# Editing a minibinder against a Burkholderiales competence regulator

The starting design is a helical, 66-residue minibinder: QSLEELEEALEMLESGDPAMDDVLYFFLGSPEDIEAYQKDGDFEKYYERAKANLERMIERKRREQQ

Its target is the regulator of competence-specific protein from Burkholderiales: MSSDFVAYVHELLAPLGNVRSKRMFGGVGIYINDLFCALIADDYLYFKGDDENEAEFIAVDCPPFTYEKEGQLFSMRYYRAPDEALDNPHEMSRWARLGLAAALRKAANPKAKAKKAQPKVSKKLSPTQLS

The binder's first helix lies along target residues Lys22 to Phe25. Its second sets Asp22 against target Lys48, and Phe26 against target Tyr67 and Met76, while its third reaches target Gln72 and Phe74. All structures and outcomes here reflect a prediction model's view of the interface, not laboratory measurements.

Each mutant is built from and compared with the working design, the best so far. Edits are always to the binder.

## 1. Ala19 to Leu, Asp22 to Thr, Ile34 to Ser, Phe43 to Leu

This mutant ranks lower and is dropped. Leu19 and Leu43 reach more of the target, but Thr22 loses the salt bridge to target Lys48, and Ser34 lets go of target Lys69. Those losses may outweigh the gains, though no edit is isolated.

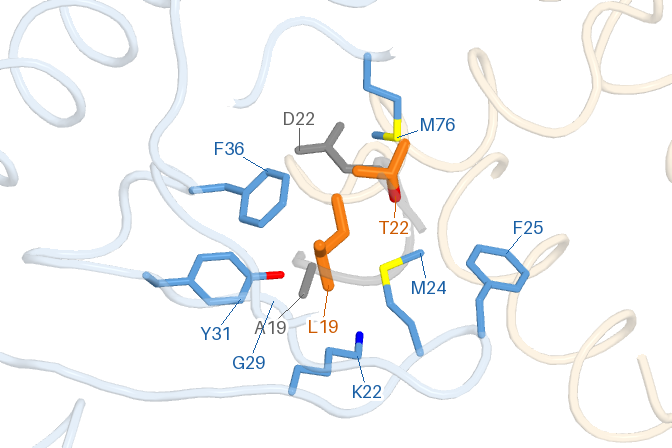
Asp22 to Thr and Ala19 to Leu (old side chains gray, new orange), with target residues including Met24, Tyr31 and Phe36 in blue. The close-ups each come from a single predicted structure, whose polar contacts are dashed; the description keeps to bonds found in a majority of the models.

## 2. Asp21 to Tyr

The edit is predicted to be neutral and is not kept. Aspartate rests against target Lys106, whereas tyrosine finds no lasting partner, suggesting that this contact contributes little in the starting design.

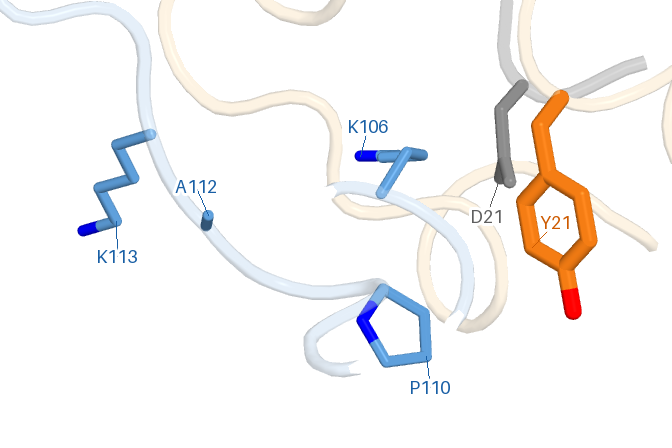
Asp21 to Tyr, near target Lys106 and Pro110.

## 3. Asp42 to Arg

Reversing this charge leaves the ranking about level, so the working design stands. Asp42, in a loop, only grazes target Lys111, and arginine makes no stable contact. The position seems peripheral.

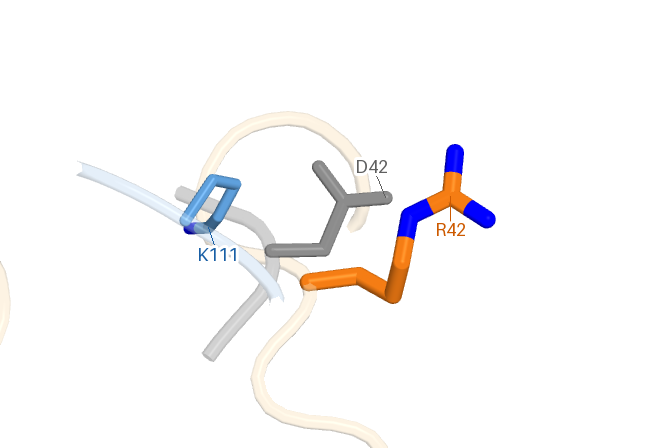
Asp42 to Arg, with target Lys111.

## 4. Leu28 to Met

This mutant scores about the same and is set aside. Both residues hydrogen-bond to target Lys69 through their backbone, which probably explains why the swap matters little.

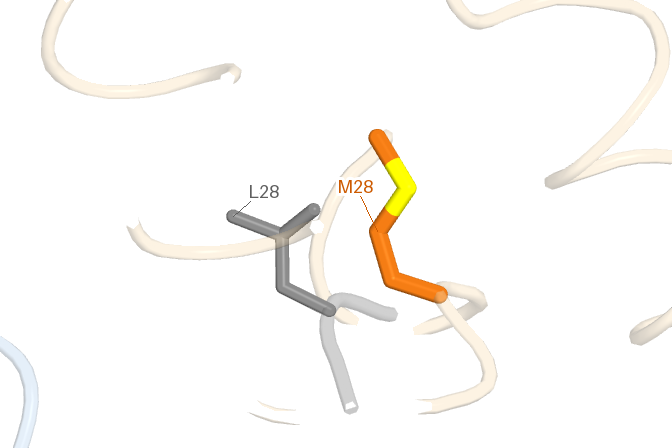
Leu28 to Met, with no target residue close enough to draw.

## 5. Phe26 to Tyr

The mutant ranks far higher and becomes the working design. The ring stays against target Tyr67 but trades target Met76 for Phe25. As the pose shifts, binder Asp22 also meets target Phe25 and loses its salt bridge to target Lys48. The only addition is a hydroxyl, so this site plausibly suits an aromatic ring with a polar tip.

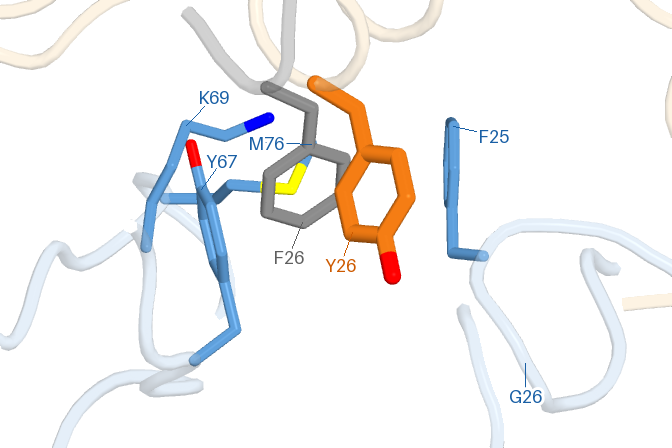
Phe26 to Tyr, among target Phe25, Tyr67 and Met76.

## 6. Gln1 to Pro

Proline is predicted to be deleterious, and the working design keeps glutamine. Neither residue holds a steady contact with the target, so the contacts leave this result unexplained.

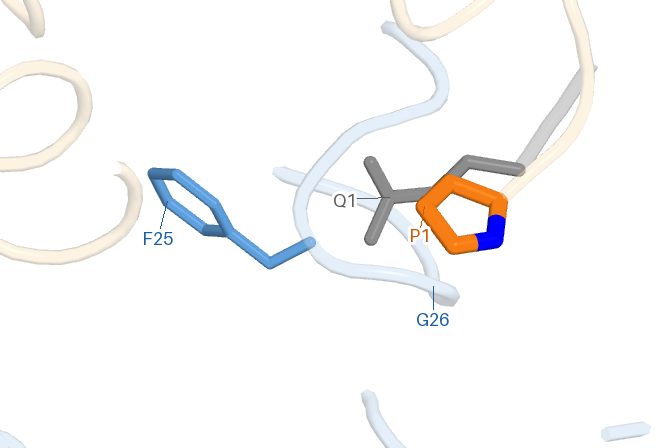
Gln1 to Pro, with target Phe25 and Gly26.

## 7. Tyr25 to Gln, Tyr26 to Gln, Gly29 to His, Glu35 to Lys

This combination scores far below the working design and is discarded. Both glutamines touch target Met76, but the tyrosines' contacts with target Phe25 and Tyr67 vanish. Losing that aromatic packing likely costs more than Lys35 gains by hydrogen-bonding to target Gln72.

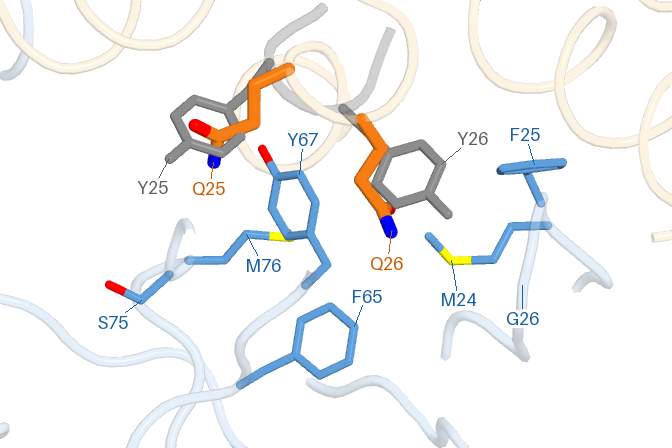
Tyr25 to Gln and Tyr26 to Gln, near target Phe25, Tyr67 and Met76.

## 8. Met12 to Leu, Pro18 to Phe, Val23 to Leu, Gln38 to His

The mutant ranks far lower and is rejected. Met12, Pro18 and Val23 sit against target Met24, Tyr31 and Phe25, respectively. Bulkier residues at 18 and 23 might crowd the interface, but the mutant cannot be placed reliably, so its contacts are unknown.

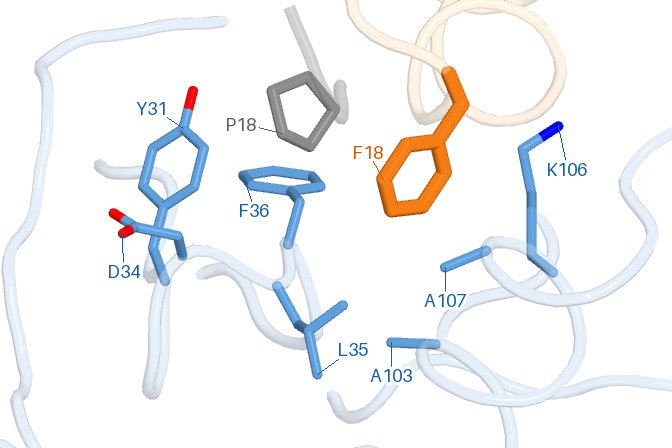
Pro18 to Phe, laid onto the earlier design's pose, near target Tyr31, Phe36 and Lys106.

## 9. Glu8 to Asn, Asp40 to Glu, Tyr46 to Asn

A weaker binder is expected, and nothing carries forward. Asn8 exchanges a salt bridge with target Lys22 for a hydrogen bond to the backbone of target Arg23. Positions 40 and 46 have no steady target contact, although removing Tyr46 could unsettle the binder's own fold.

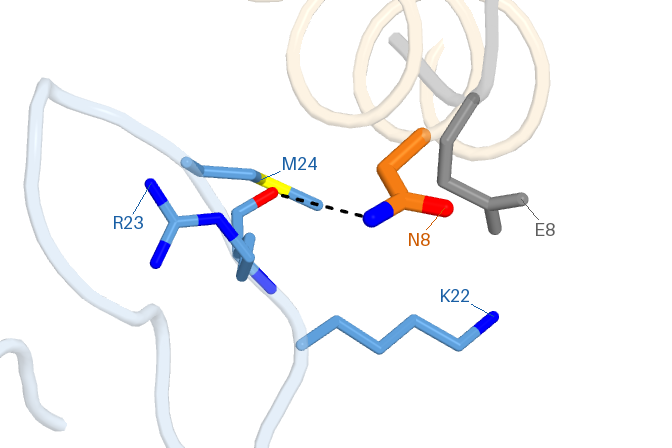
Glu8 to Asn, beside target Lys22, Arg23 and Met24.

## 10. Phe27 to Trp

This edit is predicted to be strongly deleterious and is dropped. Tryptophan presses against target Phe25, which phenylalanine only brushes, but the pose shifts and binder Asp22 leaves target Phe25 and Met76. The larger ring may make its own contact at its neighbors' expense.

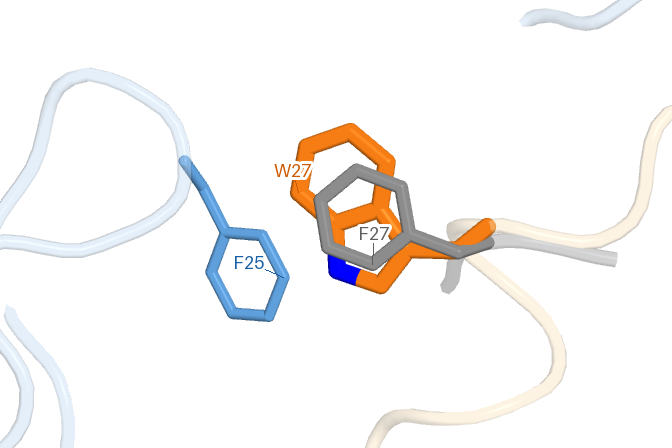
Phe27 to Trp, beside target Phe25.

## 11. Glu8 to Asn, Pro31 to Ala, Glu35 to Lys

The mutant scores above the working design and replaces it. Ala31 makes a backbone hydrogen bond to target Glu70, perhaps using the amide hydrogen that proline lacks. Where Glu35 only skims target Gln72, Lys35 hydrogen-bonds to it and lies against target Phe74. Asn8 again bonds to the backbone of target Arg23. Asn8 and Lys35 also appear in lower-ranked mutants, so the credit cannot be divided.

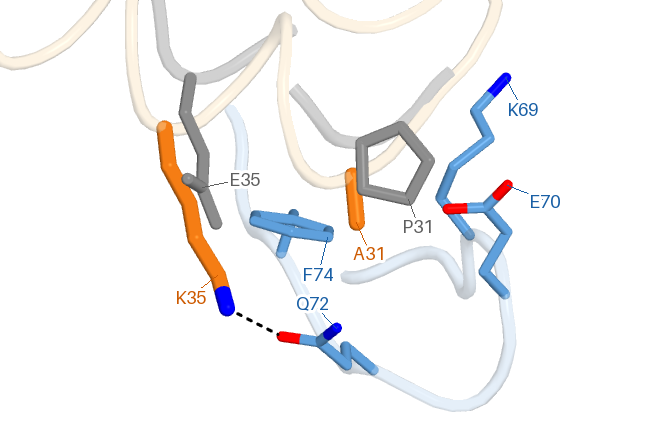
Pro31 to Ala and Glu35 to Lys, near target Glu70, Gln72 and Phe74.

## 12. Glu4 to Val, Asn8 to Asp, Ala9 to Leu, Tyr25 to Ala

This mutant is expected to be a much weaker binder and is not kept. Val4 and Asp8 lose their predecessors' contacts with target Arg23, while Leu9 leans into target Met24. Position 25 remains marginal, so a dislodged first helix is the likelier cause.

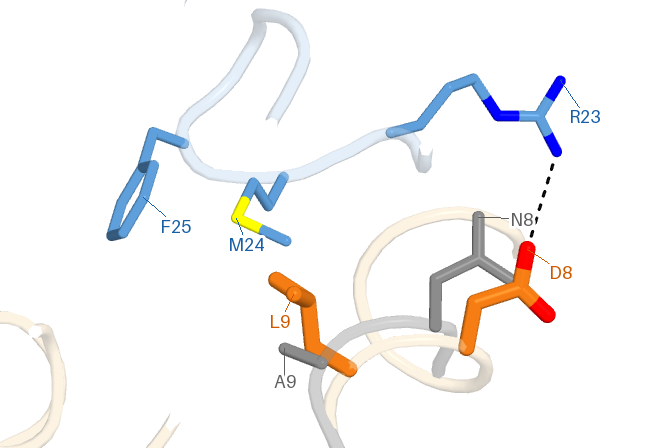
Asn8 to Asp and Ala9 to Leu, with the old binder laid onto the new pose, near target Arg23, Met24 and Phe25.

## 13. Met20 to Ala, Tyr26 to Phe, Ala31 to Pro, Tyr47 to Arg

Together these rank far lower, leaving the working design unchanged. Phe26 loses contact with target Tyr67 and Lys69, and Pro31 gives up the hydrogen bond to target Glu70. Undoing these earlier edits probably hurts, though positions 20 and 47 could matter without touching the target.

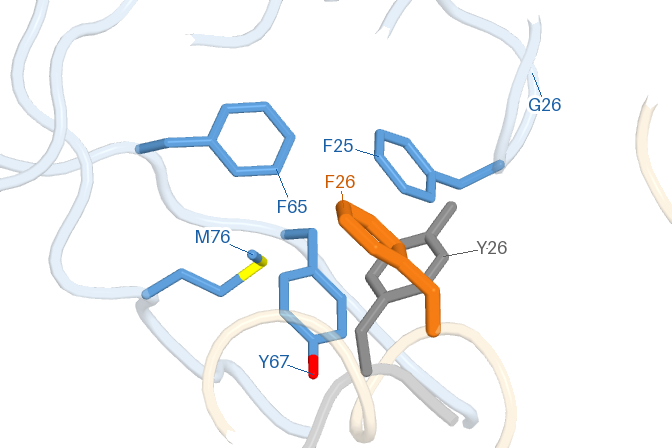
Tyr26 to Phe, among target Phe25, Phe65, Tyr67 and Met76.

## 14. Gln1 to Pro, Asp21 to Glu, Tyr25 to Gln, Gly29 to Pro

The set is predicted to be beneficial, and all four edits join the working design. Tyr25 by now only brushes target Tyr67, whereas Gln25 hydrogen-bonds to it and to the backbone of target Ser75, a plausible source of the gain. Unlike in mutant 7, binder Tyr26 remains alongside. Glu21 preserves a salt bridge to target Lys106. The prolines make little or no target contact, and Pro1 comes along despite ranking lower alone.

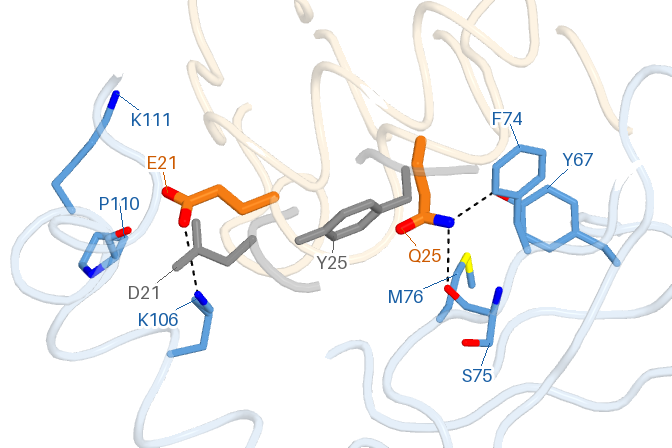
Asp21 to Glu and Tyr25 to Gln, near target Tyr67, Ser75 and Lys106.

## 15. Glu21 to Asp, Tyr26 to Gln, Ala31 to Pro

This mutant scores far below the working design and is discarded. Gln26 loses tyrosine's contacts with target Phe65 and Tyr67, along with its hydrogen bond to the backbone of target Phe25. Pro31 again forfeits the bond to target Glu70. Asp21 still pairs with target Lys106, making it the least likely cause.

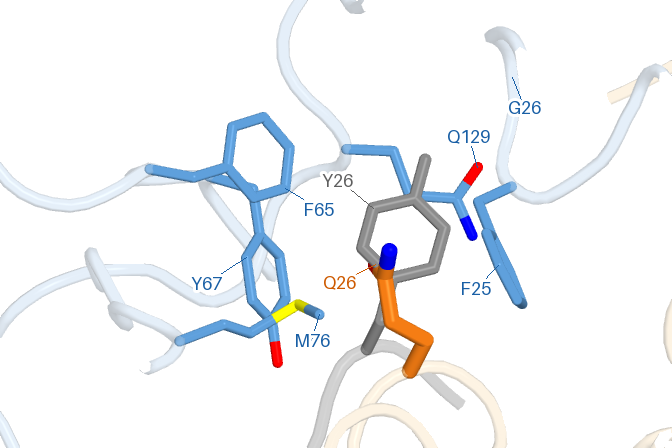
Tyr26 to Gln, among target Phe25, Phe65, Tyr67 and Met76.

## 16. Glu21 to Ala

Alanine ranks lower, so glutamate stays. The salt bridge to target Lys106 disappears, as does binder Asp22's bridge to that lysine. Charge here appears to matter once it is paired, which fits mutant 2, where the aspartate replaced had no salt bridge to lose.

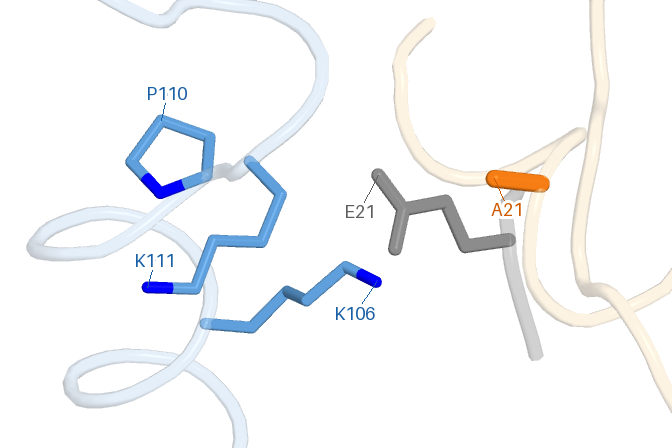
Glu21 to Ala, near target Lys106, Pro110 and Lys111.

## 17. Met12 to Val, Asp22 to Trp, Leu28 to Gln, Asp40 to Met

Much weaker binding is predicted, and the mutant is dropped. Trp22 reaches a broad hydrophobic patch, including target Met24, Phe25 and Phe36, but sacrifices salt bridges to target Lys48 and Lys106. Val12 also falls short of target Phe36, while contacts at 28 and 40 are unchanged. Added bulk seems a poor trade for those losses.

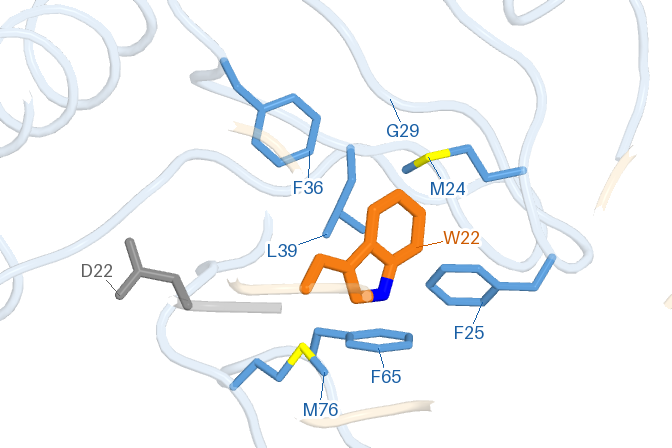
Asp22 to Trp, with the old binder laid onto the new pose, among target Met24, Phe25, Phe36 and Met76.

## What this target wants from a binder

The best design is mutant 14, which ranks far above the start and has a confidently predicted interface: PSLEELENALEMLESGDPAMEDVLQYFLPSAEDIKAYQKDGDFEKYYERAKANLERMIERKRREQQ

It carries Tyr26 from mutant 5; Asn8, Ala31 and Lys35 from mutant 11; and Pro1, Glu21, Gln25 and Pro29.

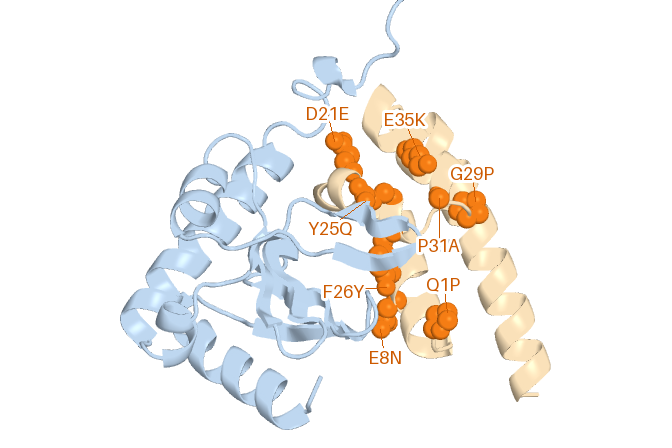
The final complex, with the target pale blue, the binder pale orange and side chains that differ from the start as orange spheres.

The predictions most clearly favor tyrosine at binder position 26, where it nestles among target Phe25, Phe65, Tyr67 and Met76 and hydrogen-bonds to the target's backbone. They also favor an acid at 21, facing target Lys106. Single edits support both preferences.

With less certainty, since the edits came in groups, they favor aspartate at 22 for target Lys48 and Lys106, glutamine at 25 for target Tyr67, alanine at 31 for a backbone bond to target Glu70, and lysine at 35 for target Gln72 and Phe74. On the first helix, acidic and amide side chains suit target Lys22 and Arg23, while binder Met12 covers target Met24 and Phe36.

The predictions argue against replacing binder Tyr26, removing the paired charge at 21 or enlarging Phe27 to tryptophan. More tentatively, they disfavor proline at 31 and trading the acid at 22 for extra hydrophobic contact.